Scientist: The target is an endonuclease/exonuclease/phosphatase domain-containing protein from Bagridae, possibly just one domain of it: MTQFHGAGGSWATVGRRSRRGRRVHRQREKRKGKSVGLRIGTLNVGTMTGKGRELADMMERRKVDILCVQETRWKGSKARSIGAGFKLFYYAVDSKRNGVGVVLKEEFVRNVLEVKRVSDRVMSLKLEFEGVMNVVSGYAPQVGCELEEKERFWSELDEVMESIPTGERW

The starting binder is a nanobody: QVQLVESGGGLVQPRGSLRLSCAASGFTDSIDYVSWYRQAPGKEREMVSTIFIEDGDTNYSDSVKGRFTISRDNAKNTVYLHMNSLKPEDTAVYYCNAITQYGSPWGQGTQVTVSS

The two are predicted to dock like this:
């Protein structure tokens, strides 16, 4: 699995996927003397086809609140249920490559302020939790990809990051 | 972008029924989901119900579950809130809200008053 995480974001860091299954990292907010126990993960799913319920069950079992997903390969740009009270916000140009998404518990849907779908490699959600938080899901090109594709990805990520007001978390 | 207009509010007796409409116009293909909220005098705005446009999935707050039904008419770009078994505590201004690619617009609201 190859994933790339942007600098200084609200992203969870995920170790290399192995036969032992998925990994989840907890992110805590350190600023301004408040503690919010959101469990935020990231996972390259390889495809969302046939995996919605399995992913929802994993999130429920491991108590993951927000999951950034990559390589969804699920054409479209909407939000839908994947079971067990989880909603997937996603974007992919076709069903054969790339695709990004963010999965939320249904109870957090009311906290969504904005969905920004930049490309099949970069999207973000803006959420309200005692202040505004931006969750960015990215799928960086692999080392072997053409330079132009890598440069496009970084430009797309920069666009999202520049759109976040300085007073908001990300 | 997307504009929302609510209608169908009014005065109704307890245990009565009412149907609210939220008509969407503009870039309606950008809508991920629509929610109804309500705000009673002196209270904070609270979520009532949500419907997801792609798969039709719905949810409800505990206070209205079993009494209210959210639905949509794709041909009319309209979301409905069917309110049954109304209680005085359902008195509020009802607003619809859409989450879209370009922002989260609100309607102007429609007053529902349950007299008793």
């Amino acid at each position: 699995m190859t994933q790339f995480h942007g600098a200084g974001g609200s992203w969870a860091t995920v170790g290399r996927r192995s036969r032992r299954g998925r990994r989840v990292h907890r992110q805590r907010e350190k600023r301004k003397g408040k503690s919010v126990g959101l469990r935020i993960g990231t996972l390259n799913v390889g495809t969302m086809t046939g995996k919605g319920r399995e992913l929802a069950d994993m999130m429920e079992r491991r108590k993951v609140d927000i999951l950034c997903v990559q390589e969804t390969r699920w054409k479209g740009s909407k939000a839908r249920s994947i079971g067990a009270g989880f909603k997937l916000f996603y974007y992919a140009v076709d069903s054969k490559r790339n695709g990004v998404g963010v999965v939320l518990k249904e109870e957090f849907v009311r906290n969504v302020l904005e969905v920004k779908r930049v490309s099949d490699r970069v999207m973000s959600l803006k959420l309200e939790f005692e202040g505004v938080m931006n969750v960015v899901s990215g799928y960086a090109p692999q080392v072997g990809c053409e330079l132009e594709e890598k440069e496009r990805f970084w430009s797309e990520l920069d666009e999202v990051m520049e759109s976040i007001p300085t007073g908001e978390r990300w | 972008q997307v504009q929302l207009v609510e209608s169908g509010g009014g005065l109704v007796q307890p245990r009565g029924s009412l149907r609210l409409s939220c008509a969407a116009s503009g870039f309606t293909d950008s809508i991920d989901y629509v929610s109804w909220y309500r705000q009673a005098p002196g209270k904070e705005r609270e979520m009532v119900s949500t419907i997801f446009i792609e798969d039709g999935d719905t949810n409800y707050s505990d206070s209205v579950k079993g009494r209210f039904t959210i639905s949509r008419d794709n041909a009319k770009n309209t979301v409905y809130l069917h309110m049954n078994s109304l209680k005085p505590e359902d008195t509020a201004v009802y607003y619809c809200n859409a989450i879209t690619q370009y922002g989260s617009p609100w309607g102007q609201g429609t007053q529902v008053t349950v007299s008793s």

How does it sit?

Colleague: Its three CDR loops lie against the target's strands and a neighbouring helix. Numbered sequentially, not by an antibody scheme, binder D32, E54 and D57 form salt bridges with target R117, R80 and K87, respectively, while binder Y33 and F52 rest against target V109. All structures and outcomes here are computed predictions, not measurements.

Scientist: The first trial is D32Y in CDR1, where aspartate touches target K78 and A79 and pairs with R117. Is it correct that this outperforms the reference, our best design so far?

Colleague: Incorrect; it is predicted to underperform badly. Tyrosine hydrogen-bonds to target S77 and reaches F89 and V115, but the salt bridge goes, as does binder Q101's bond to the R117 backbone. The added contact apparently cannot compensate.

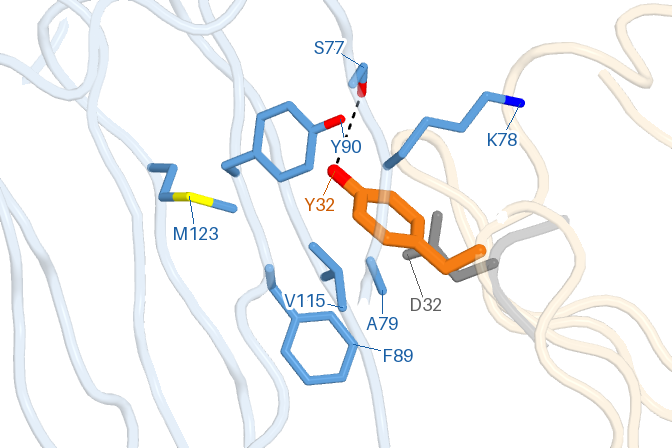
D32Y, with the old side chain gray, the new one orange, and target residues including S77, F89 and V115 blue. Each close-up shows one of several predicted models, with close polar atoms joined by dashes; the text counts only contacts that most of the models share.

Scientist: Rate D32F, replacing the same salt-bridging aspartate: helps, hurts, or neutral?

Colleague: It hurts predicted binding greatly. The ring touches target K78, A79, V115 and R117, but the same two polar links to R117 disappear, which probably matters more.

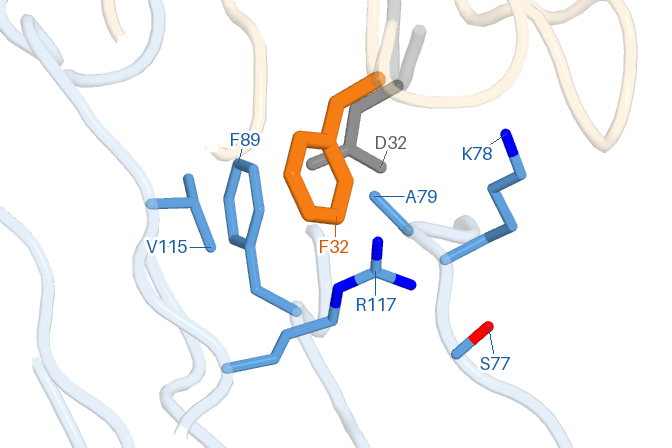
D32F among target K78, A79, V115 and R117.

Scientist: Would D32T, a smaller replacement for that R117 partner, be a gain or a loss?

Colleague: A large predicted loss. Threonine keeps target K78 and A79 but loses both links to R117, and binder D55 leaves target R80. Bulk alone seems not to be the problem.

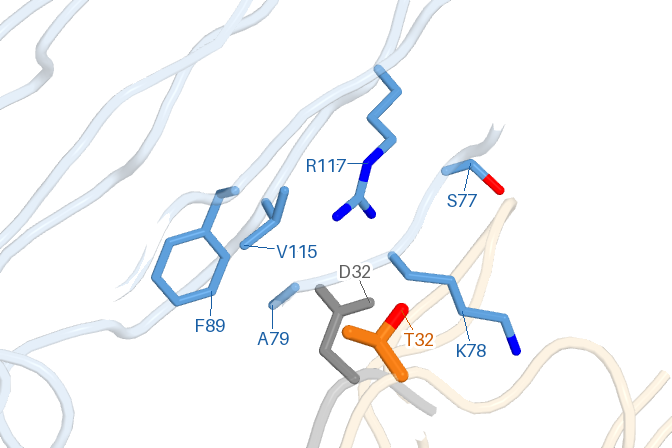
D32T beside target K78, A79 and R117.

Scientist: In CDR3, I99 touches target V112. Does I99M outperform the reference?

Colleague: It does in the prediction, and becomes the new reference. Methionine extends along target V112, L113, E114 and V115. Binder D32 gains a hydrogen bond to the target's A79 backbone, while binder S104 loses its bond to L113. A longer, unbranched chain probably follows this strand better.

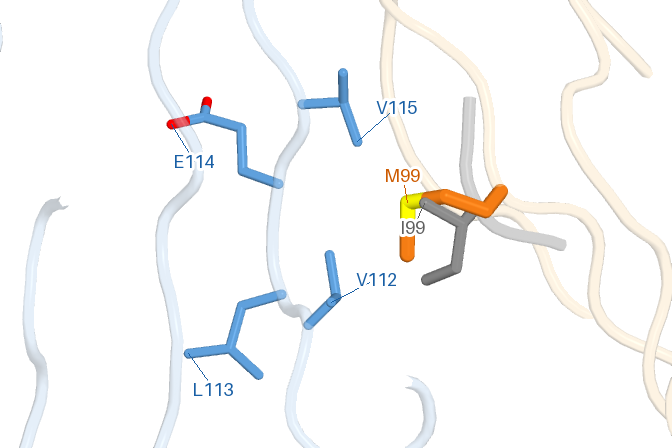
I99M along target V112, L113, E114 and V115.

Scientist: D57 in CDR2 now touches target S81 and pairs with K87. How do you rate D57W?

Colleague: It helps predicted binding, and joins I99M in the reference. Tryptophan gives up the salt bridge but lies against target K87 and E106, hydrogen-bonding to E106 as binder N59 stops doing so. Binder F52 also reaches target R80, and binder D55 adds a bond to S81. A broad, uncharged ring may suit these oppositely charged neighbours better than an acid.

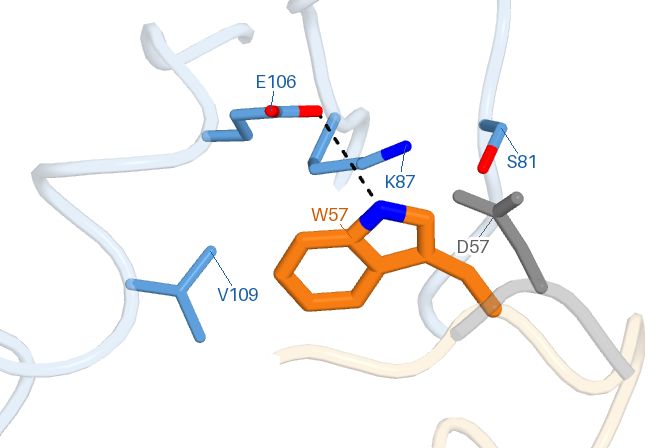
D57W near target S81, K87 and E106.

Scientist: Would W57Q, replacing that ring against K87 and E106, be a gain or a loss?

Colleague: A heavy loss, as modelled. Glutamine only grazes target S81 and K87. Binder N59 touches E106, but binder D32 and F52 both shed contacts. Hydrogen-bonding ability without the ring's surface seems insufficient.

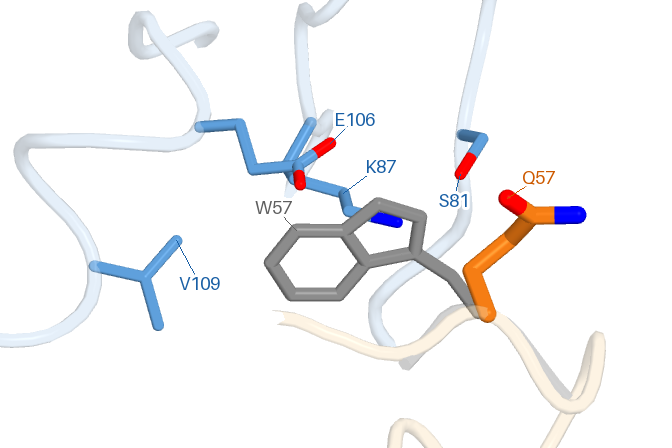
W57Q with target S81, K87 and E106.

Scientist: F52 in CDR2 rests against target A79, R80, K87 and V109. Is it correct that F52Q beats the reference?

Colleague: Incorrect; it is predicted to fall far behind, and the nanobody can no longer be placed reliably. The ring likely fills a space between strands and helix that a polar amide fills poorly.

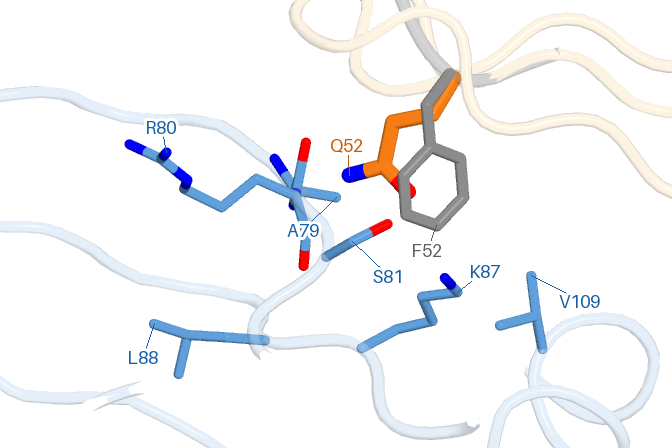
F52Q laid onto the earlier design's pose, near target A79, R80, K87 and V109.

Scientist: Binder D32 now has the A79 backbone bond alongside its packing and R117 salt bridge. Rate D32S.

Colleague: It hurts severely in the prediction, leaving no dependable pose. Serine is small and polar, but presumably cannot stand in for the charge.

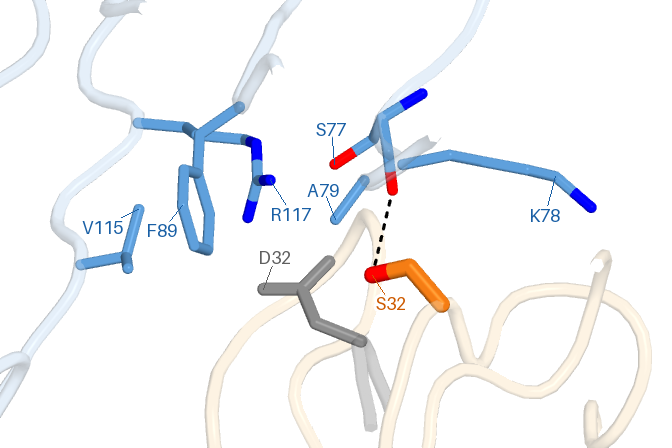
D32S near target K78, A79 and R117.

Scientist: And D32E, offering R117 a longer acid: gain or loss?

Colleague: A large computed loss, again with uncertain placement. Since the charge is retained, this suggests that aspartate's reach matters too.

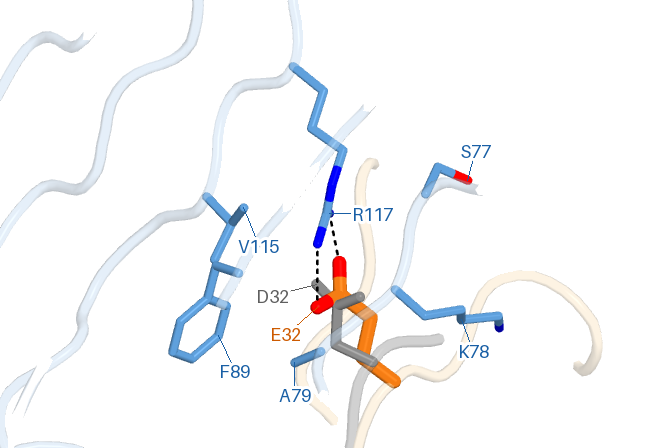
D32E alongside target K78, A79 and R117.

Scientist: In the reference, Q101 in CDR3 hydrogen-bonds to target S77 and leans on R117. Does Q101I do better?

Colleague: No, it is predicted to do far worse. Isoleucine merely brushes target S77, V115 and R117. Its side chain cannot hydrogen-bond, a likely cause.

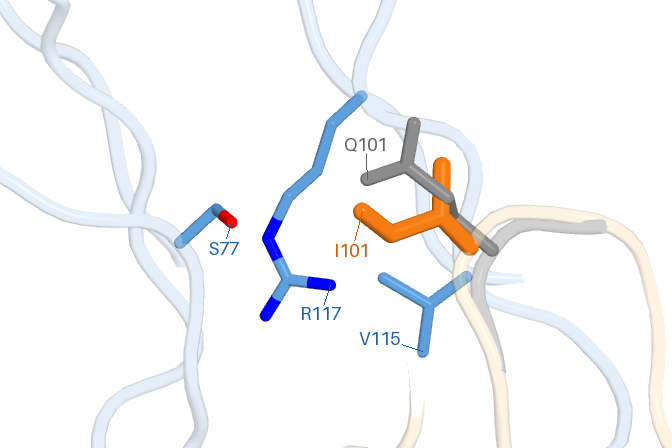
Q101I with target S77, V115 and R117.

Scientist: D55 in CDR2 touches target R80 and hydrogen-bonds to both the backbone and side chain of S81. Is D55E helpful, harmful or neutral?

Colleague: Very harmful to predicted binding. No trustworthy pose emerges, so I can only infer that the extra length moves the acid out of line with S81.

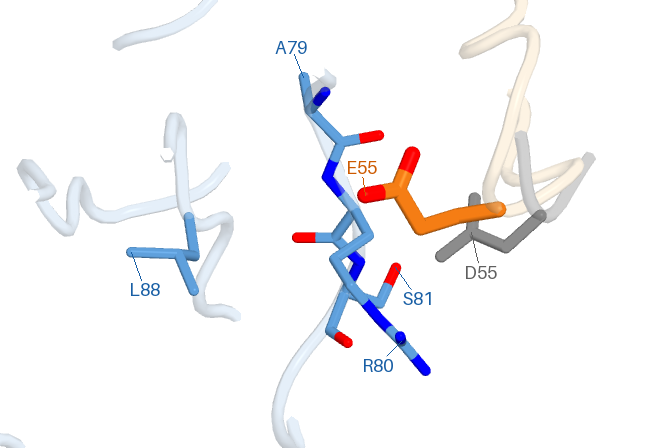
D55E laid onto the earlier design's pose, beside target R80 and S81.

Scientist: Would Q101K, replacing the amide that meets target S77 and R117, be a gain or a loss?

Colleague: A large predicted loss. Lysine finds no lasting contact, and binder D32 loses its A79 backbone bond. R117 may repel the positive charge, though isoleucine's result suggests that losing the amide is costly in itself.

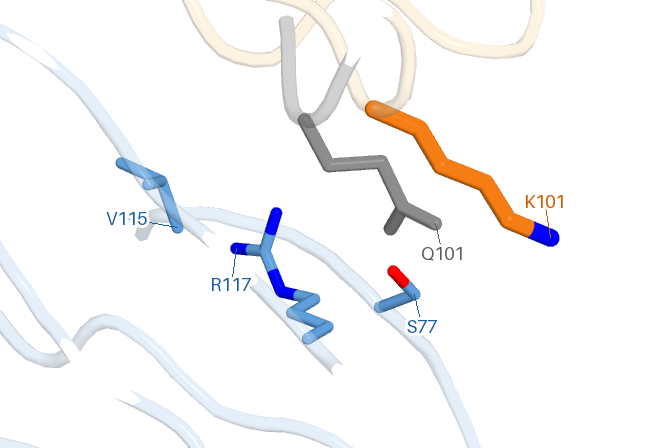
Q101K near target S77, V115 and R117.

Scientist: E54 in CDR2 lies against target K78 and R80 and hydrogen-bonds to Y90. Does E54R outperform the reference?

Colleague: No; it is expected to underperform by a wide margin, and its placement is unreliable. Putting a positive charge beside two others is plausibly the cause.

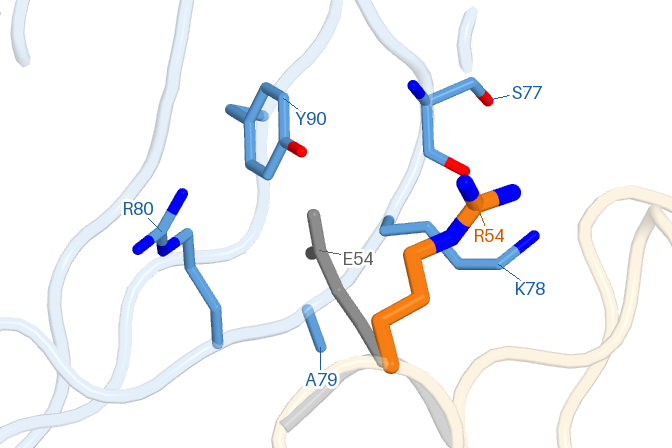
E54R laid onto the earlier design's pose, with target K78, R80 and Y90.

Scientist: I31 in CDR1 only skims target K78. Rate I31H.

Colleague: It hurts in the prediction, though less drastically. Histidine skims K78 too, so the contacts do not explain the drop.

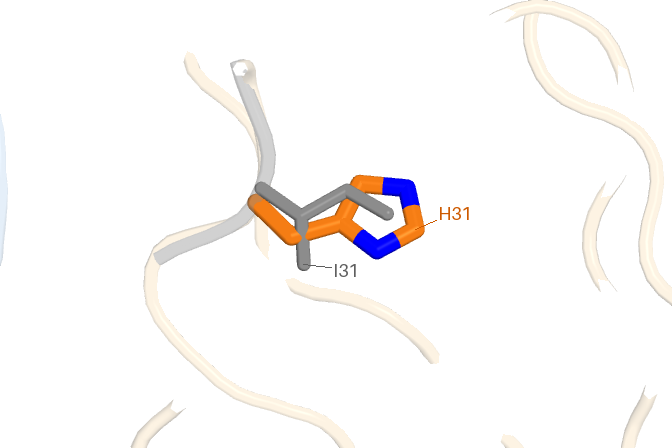
I31H, with no target residue close enough to be drawn.

Scientist: Would I31Q, at that same glancing contact, be a gain or a loss?

Colleague: Neither one; predicted binding is about level, and the reference keeps isoleucine. Glutamine also hardly meets K78, so there may be little to gain or lose.

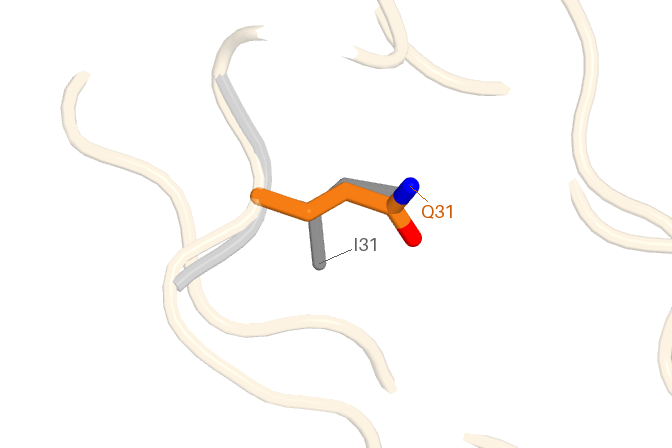
I31Q, with no target residue near enough to show.

Scientist: Which design is best overall?

Colleague: The one carrying I99M and D57W, predicted to be far better than the start, with a confidently modelled interface: QVQLVESGGGLVQPRGSLRLSCAASGFTDSIDYVSWYRQAPGKEREMVSTIFIEDGWTNYSDSVKGRFTISRDNAKNTVYLHMNSLKPEDTAVYYCNAMTQYGSPWGQGTQVTVSS

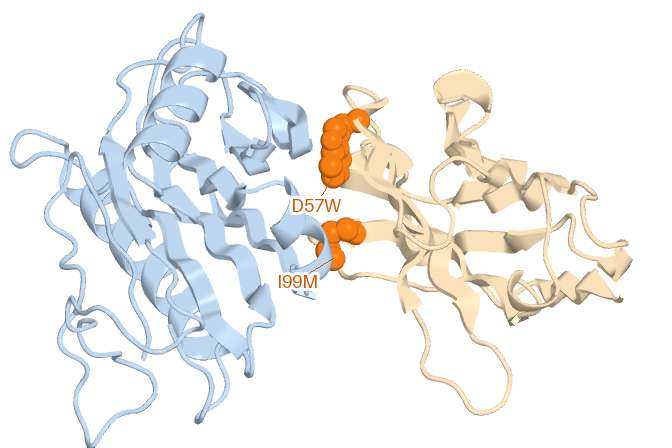
The final complex, with the target pale blue, the binder pale orange, and the side chains changed by I99M and D57W as orange spheres.

Scientist: What does this target want from a binder?

Colleague: The predictions favor precisely placed acids along its basic strands: binder D32 at target R117 and A79, E54 between K78 and R80, and D55 at S81. They also favor binder Q101's neutral amide beside target S77.

For packing, they favor aromatic binder residues near the helix, with F52 against target V109 and W57 across K87 and E106, plus a flexible, nonpolar M99 along target V112, L113 and V115. Binder D29 and Y33 also make contacts, but no trial tests them.

They argue against lengthening the aspartates at binder positions 32 and 55, removing the charge at 32, putting positive charges at 54 or 101, and trading the rings at 52 or 57 for glutamine. Isoleucine at 101 and histidine at 31 are disfavored too. Each salt bridge needs judging in its own surroundings: the one at 57 can give way to a large ring, whereas every replacement tried at 32 is predicted to cost dearly.